# Fitting a minibinder to a DinB-like protein

How can one small protein cover a surface where aromatic and aliphatic side chains lie among acids, bases and histidines? This site on a bacterial DinB-like domain-containing protein poses that problem: burying hydrophobic surface is favorable, but burying unpaired charge is costly.

Target sequence: MQDIPDLLESLRRSPKILSQFVLSIPEAKLDLRRGEGFWTVAEHYSHLADVQPMLTKRIERFMNEDNPEFVPFIPGEDKAESDTPLRMSIESALELFSCNRASQLQLLESADDIAWKKRATHPEYEEYSLYILTRHVLMHDHWHMYRMEELWLTRNTYLTRLE

Starting binder, 80 residues: MDFREIFYDVYREDFGDIELSREQFDRIYDDFRERWRRYFRYLLEDLIGNSNFEPIFRLMALLFLLRVFGLDPGADYFII

A model of the two together, with the target as the first chain:
Amino acid sequence: MQDIPDLLESLRRSPKILSQFVLSIPEAKLDLRRGEGFWTVAEHYSHLADVQPMLTKRIERFMNEDNPEFVPFIPGEDKAESDTPLRMSIESALELFSCNRASQLQLLESADDIAWKKRATHPEYEEYSLYILTRHVLMHDHWHMYRMEELWLTRNTYLTRLE
Amino acid sequence: MDFREIFYDVYREDFGDIELSREQFDRIYDDFRERWRRYFRYLLEDLIGNSNFEPIFRLMALLFLLRVFGLDPGADYFII
Repeated sequence: MQDIPDLLESLRRSPKILSQFVLSIPEAKLDLRRGEGFWTVAEHYSHLADVQPMLTKRIERFMNEDNPEFVPFIPGEDKAESDTPLRMSIESALELFSCNRASQLQLLESADDIAWKKRATHPEYEEYSLYILTRHVLMHDHWHMYRMEELWLTRNTYLTRLE
Repeated sequence: MDFREIFYDVYREDFGDIELSREQFDRIYDDFRERWRRYFRYLLEDLIGNSNFEPIFRLMALLFLLRVFGLDPGADYFII
């Protein structure tokens, strides 16, 4: 856990990276769907924004409860029509993401060594702690940003040819 | 930190049964780095000394290789 300062700094940079990246993509490309089963760019940044209040609440529960029990966030699981995120405007998505990230960082910056090691129950992970959650939040940020970049680049047929 | 070596390790760990020549691998890697230029400029140079860089790089290498080998299942969410 010696990497916590670097982890928090990386989380602090995510809103700027997301904003600069999404705003660089032509508006006409935001809703293009590569194929059945793939999300659009807009669905990815909408999902990134939509999960943030739940992540903020999860961090709060780590601060306030002994051994909280969490349920995985699965997009579209309780919807019969679609497994895709509801589309948000760019402005709304970026605001929701950045506001919640600021709240998350305020909480995490106040956490002591005991809080960072506090354990929780998560059905997908044998070990789950505030530290593990925080690392997953960073990886989640970059997972979806990479998928958005891939969709933008893939439209330009960048895929390597092996022949 | 040798980024090409890290990318090669991901290839060997998860896709090692797919045979590539050194030249094929080098083309895949160079294409990966070229496609990252925008993203790389804003993030990667700032993170090179950061302990979180390698896990992020490995994740993105995995995602890229899934696409190159036609193995991407299409579902895009990360369980959190």

All structures and binding outcomes here come from computed predictions, not measurements. Each step mutates the baseline, meaning the best binder so far, and only improvements carry forward.

## Step 1: I28A/I56T

Is I28A/I56T likely to strengthen binding?

Result: No, it probably weakens it greatly. Binder I28 in helix 2 touches target T160 and L162, while I56 in helix 3 meets target L138, M139 and H142. Both mutations remove hydrophobic surface, a plausible cost, but the variant cannot be placed reliably.

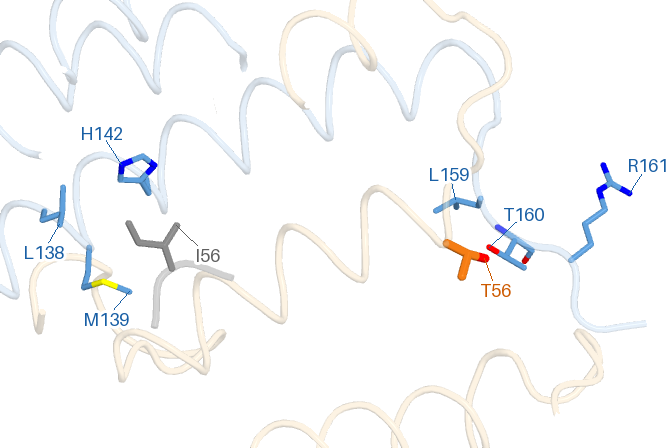
I56T overlaid on the earlier pose near target L138, M139 and H142, with the old side chain gray, the new orange and the target blue. Throughout, dashed lines are the polar contacts of just the one model drawn; the discussion ignores those that don't recur across predictions.

## Step 2: N52M

Is predicted binding lower or higher after N52M?

Result: Much higher. In helix 3, asparagine hydrogen-bonds to target R135 and touches L138. Methionine gives up that bond but reaches target D3, L7 and S10 as well as L138, suggesting that a longer, nonpolar chain fits better. N52M joins the baseline.

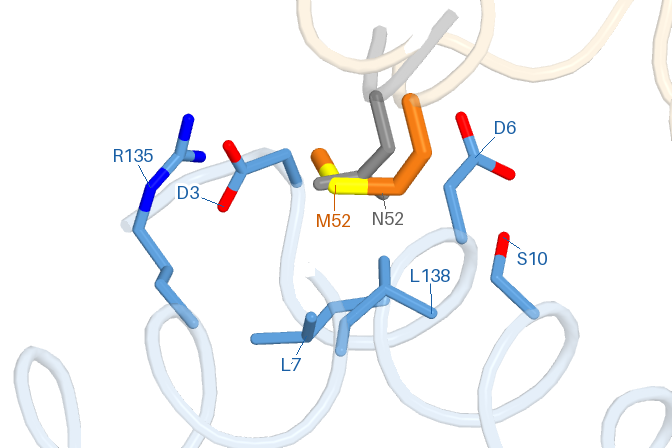
N52M among target D3, L7, S10, R135 and L138.

## Step 3: R27I/L63K

Would R27I/L63K be expected to make binding worse or better?

Result: Much worse. Lysine keeps leucine's contacts with target W143 and Y146 but brings positive charge near target R147, probably unfavorably. Binder position 27 loses its marginal contacts, and neighboring I28 and D31 release target T160, so either mutation could contribute.

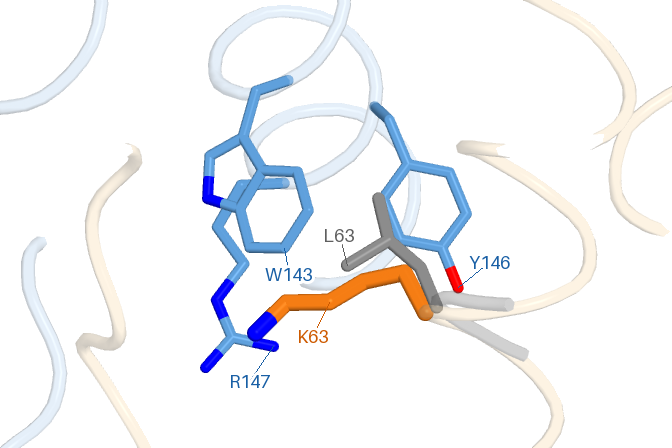
L63K beside target W143, Y146 and R147.

## Step 4: W36S/R38H/D76N

True or false: W36S/R38H/D76N and the baseline are predicted to bind about equally?

Result: False; the variant is predicted to bind better. In helix 2, R38H trades a salt bridge to target E149 for a backbone hydrogen bond and packing against target F21, S24 and W152. Binder S36 makes only glancing contact, while N76 adds hydrogen bonds to the target's G37 and W39 backbone. All three carry forward, their contributions unseparated.

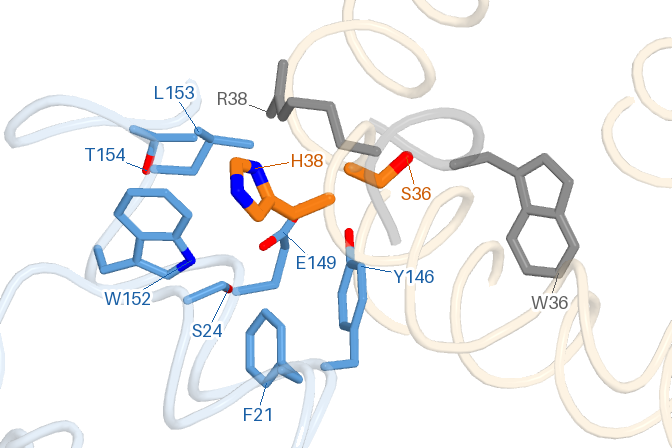
R38H and W36S near target F21, S24, E149 and W152.

## Step 5: H38E/V68L/N76V

Is H38E/V68L/N76V likely to strengthen binding?

Result: No, it probably weakens it sharply. Binder E38 only grazes target F21 and E149, perhaps repelled by the latter. V68L loses target L162, and valine at binder position 76 still packs but cannot make asparagine's hydrogen bonds.

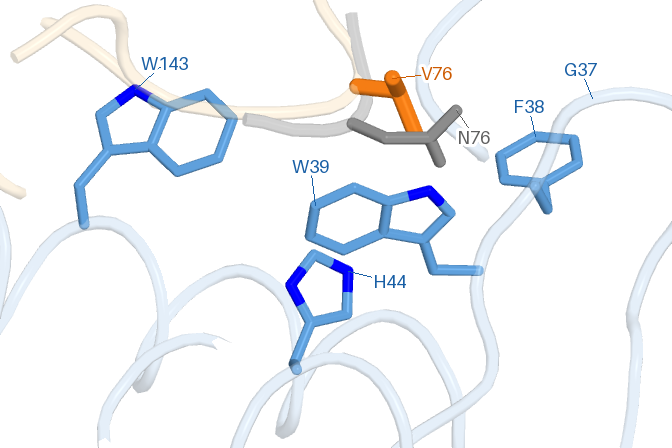
N76V beside target G37, F38 and W39.

## Step 6: Y39R/L63F/Y77N

Is modelled binding lower or higher after Y39R/L63F/Y77N?

Result: Far lower. Y39R keeps a hydrogen bond to target H142 but exchanges packing on Y146 for M145. Y77N loses target P75 and bonds to H47, while L63F keeps its partners. Removing two aromatic rings may be costly, though no mutation is isolated.

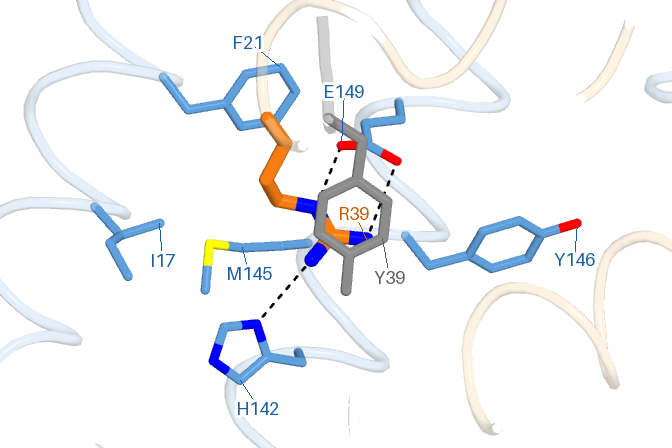
Y39R near target H142, M145, Y146 and E149.

## Step 7: L43Q/L63F

Would L43Q/L63F make predicted binding worse or better?

Result: Far worse. Binder position 43 has little target contact before or after, and F63 retains target W143 but loses Y146. These modest changes hardly explain the drop, although L63F now appears in two unfavorable variants.

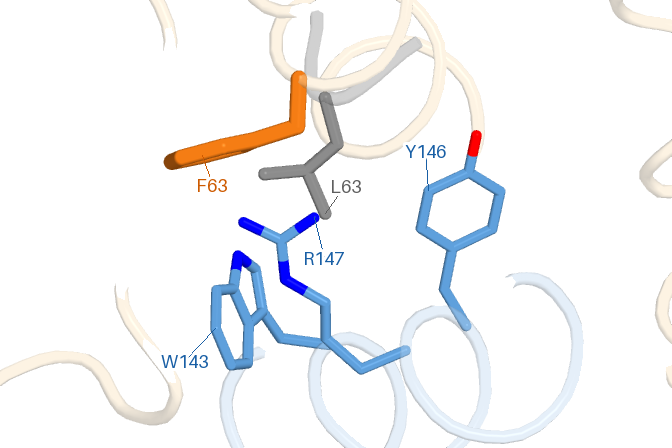
L63F beside target W143, Y146 and R147.

## Step 8: D46Y/I56L/I80V

True or false: D46Y/I56L/I80V and the baseline have about equal predicted affinity?

Result: True, about equal. Tyrosine at binder position 46 adds contacts, including a hydrogen bond to target Q20. I56L loses target M139, and I80V loses target H136 and V137 while gaining a backbone bond to F73. Gains and losses may cancel; the baseline stays.

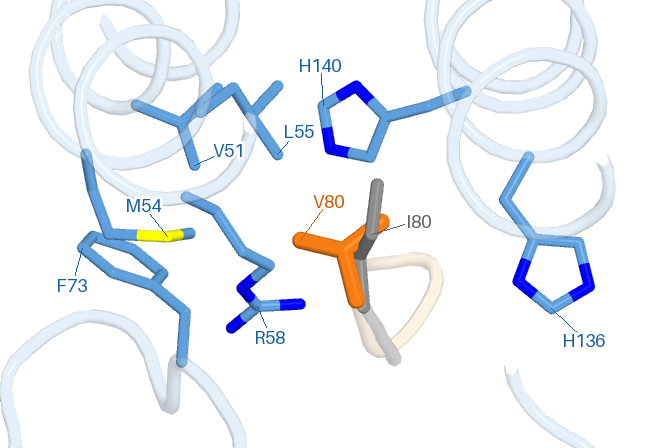
I80V among target L55, F73, H136 and H140.

## Step 9: D72R/N76D

Is D72R/N76D likely to strengthen binding?

Result: No, probably neutral. In the binder's tail, D72R loses a salt bridge to target R147, but N76D forms one while still holding target F38 and W39. One acid may substitute for the other. Neither mutation is kept.

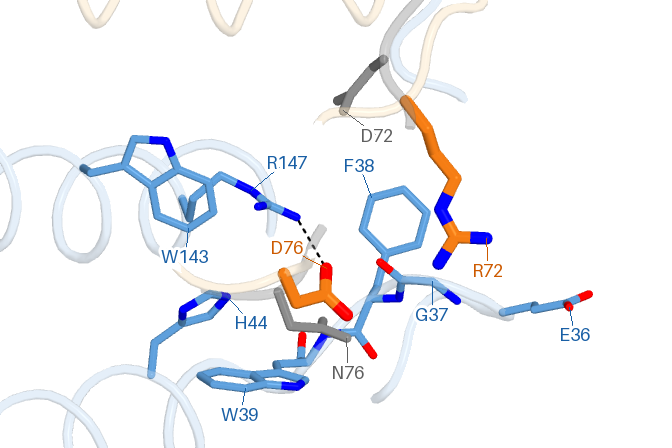
N76D and D72R near target F38, W39 and R147.

## Step 10: Y42V/S51Y/N76W

Is computed binding lower or higher after Y42V/S51Y/N76W?

Result: Much lower. Y42V loses target S24, and S51Y loses its hydrogen bonds to target D6. N76W leaves the target's G37–W39 loop, perhaps because tryptophan is too bulky. Any of these losses could matter.

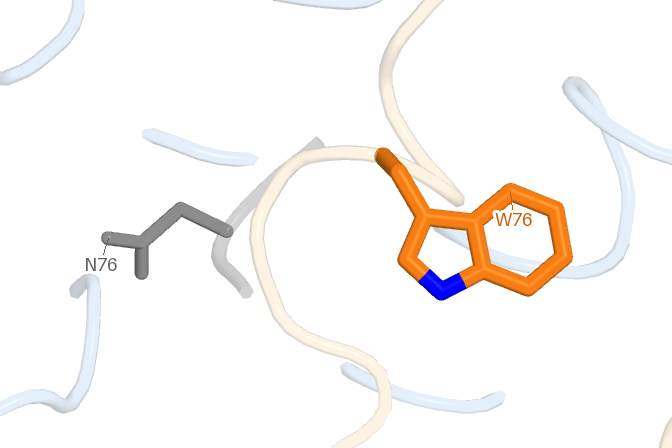
N76W, with the old binder overlaid on the new pose and no target residue near enough to draw.

## Step 11: D46E/M52E

Would D46E/M52E be expected to worsen or improve binding?

Result: Worsen it greatly. Binder E46 gains a salt bridge to target K16, but M52E abandons methionine's contacts and puts an acid beside target D6. Given step 2, position 52 is the likelier cause.

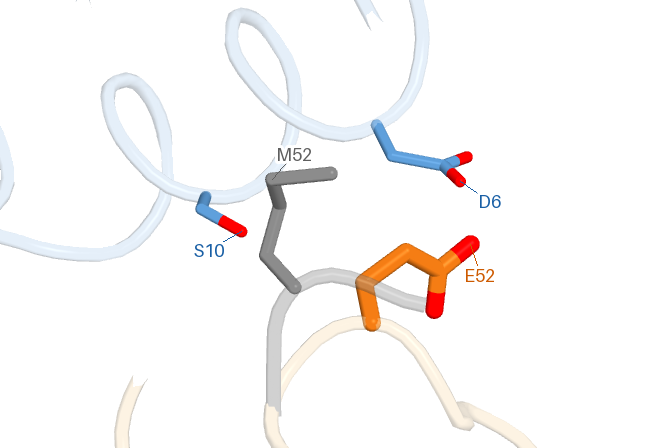
M52E near target D6 and S10, with the old binder overlaid on the new pose.

## Step 12: L47M/I56W/R67E

True or false: L47M/I56W/R67E roughly matches the baseline in predicted binding?

Result: False; it is predicted to bind far worse. R67E turns a salt bridge with target E150 into a likely repulsion. L47M loses target R13 and I17 and only brushes S10. I56W keeps its partners, so the contacts point more toward the other two.

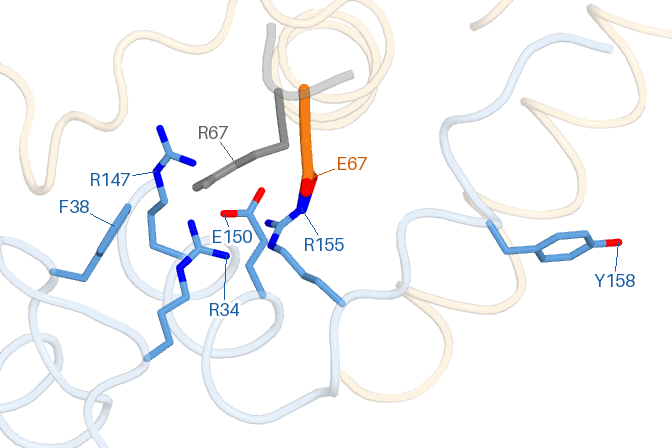
R67E near target R34, R147, E150 and Y158.

## Step 13: Y42Q/N50E

Is Y42Q/N50E likely to strengthen binding?

Result: No, it probably weakens it greatly. Binder Y42 lies against target Q20, F21 and S24, whereas glutamine scarcely reaches the surface. N50E loses its hydrogen bond to the target's D6 backbone. Both losses plausibly contribute.

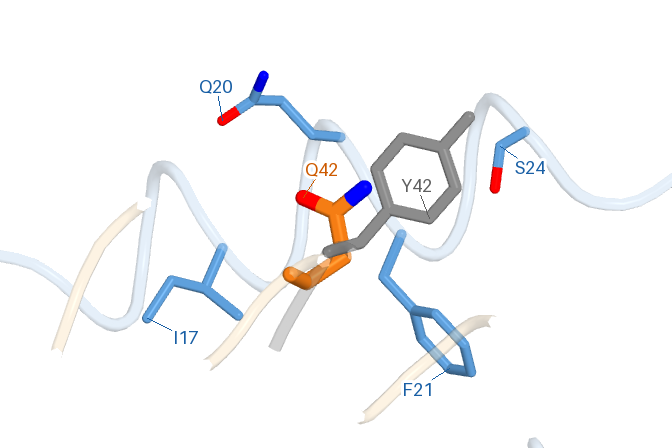
Y42Q beside target I17, Q20, F21 and S24.

## Step 14: N50K

Is predicted binding lower or higher after N50K?

Result: Lower. In the loop between binder helices 2 and 3, lysine forfeits asparagine's packing and hydrogen bond with target D6 and approaches the positive target R13. This single mutation suggests that a short, neutral hydrogen-bonding residue suits the spot.

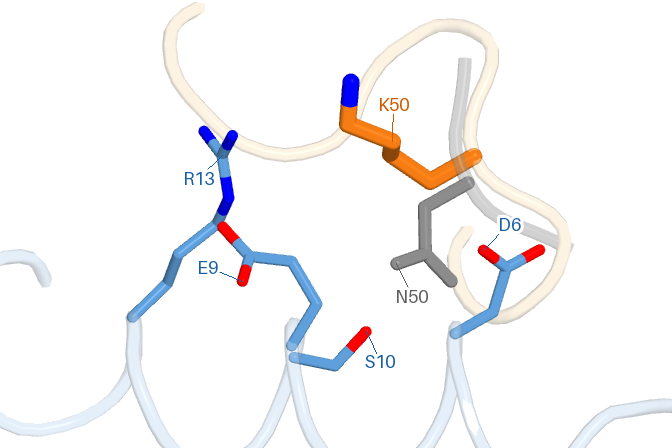
N50K near target D6, E9, S10 and R13.

## Step 15: F64Y/F78M

Would F64Y/F78M make modelled binding worse or better?

Result: Better. Binder F64 only skims target Y146, whereas tyrosine rests against target Y158. F78M retains target H140 and W143 and adds H136 and M139, perhaps because a flexible chain follows the surface more closely. Both join the baseline, and neither can be credited alone.

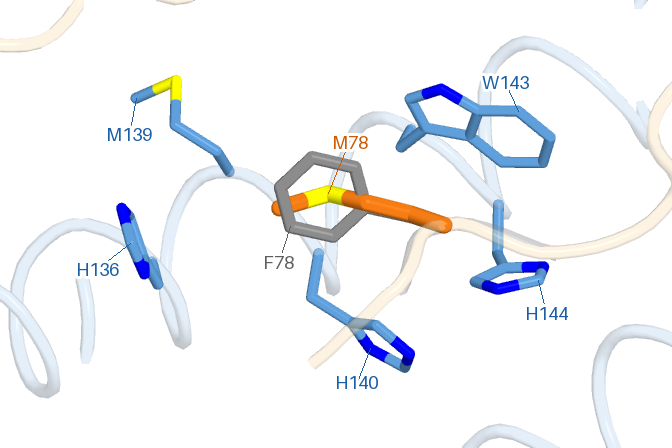
F78M among target H136, M139, H140 and W143.

## Step 16: D46E/Y77F

True or false: D46E/Y77F and the baseline are expected to bind about equally?

Result: True, about equally. Either acid at binder position 46 pairs with target R13 and K16, further implicating M52E in step 11. Y77F keeps target W39 and P75 and adds I74, suggesting that the hydroxyl is dispensable. The baseline stays.

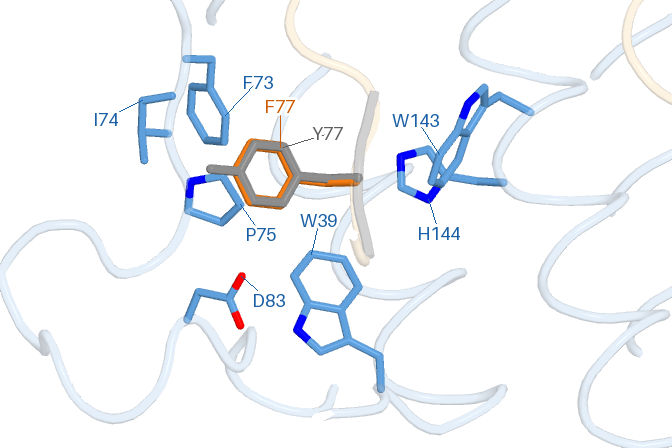
Y77F beside target W39, I74 and P75.

## What this target wants

The best design carries W36S/R38H/N52M/F64Y/D76N/F78M. It is predicted to bind far better than the start, with a confidently modelled interface.

Final sequence: MDFREIFYDVYREDFGDIELSREQFDRIYDDFRERSRHYFRYLLEDLIGNSMFEPIFRLMALLYLLRVFGLDPGANYMII

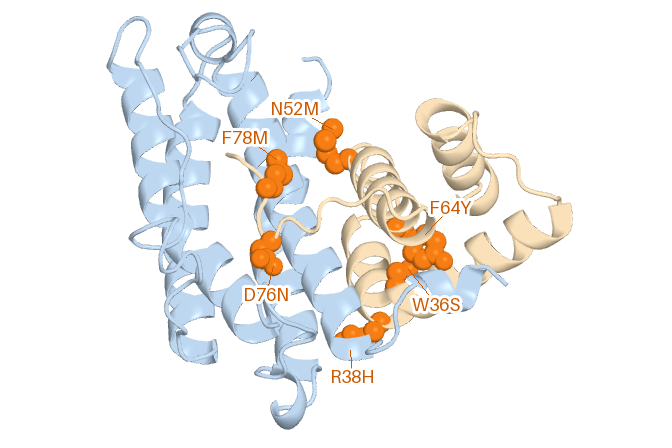
The final complex, with the target pale blue, the binder pale orange and mutated side chains as orange spheres.

The predictions favor hydrophobic packing bordered by matched polar groups. The clearest single gain is methionine at binder position 52, against target L7 and L138. Asparagine at binder position 50 and serine at 51 hold target D6.

Evidence elsewhere comes from combined mutations. It favors rings at binder positions 38, 39 and 42 around target F21, and aliphatic chains at 47, 56 and 63. Binder Y64 meets target Y158, and R67 pairs with target E150. In the tail, the predictions favor asparagine or aspartate at 76, an aromatic ring at 77, methionine at 78 and an acid within reach of target R147. Binder position 46 appears tolerant.

The predictions disfavor charges at binder positions 50, 52 and 63, acids at 38 and 67, removing the rings at 39 and 42, and hydrophobic replacements at 76.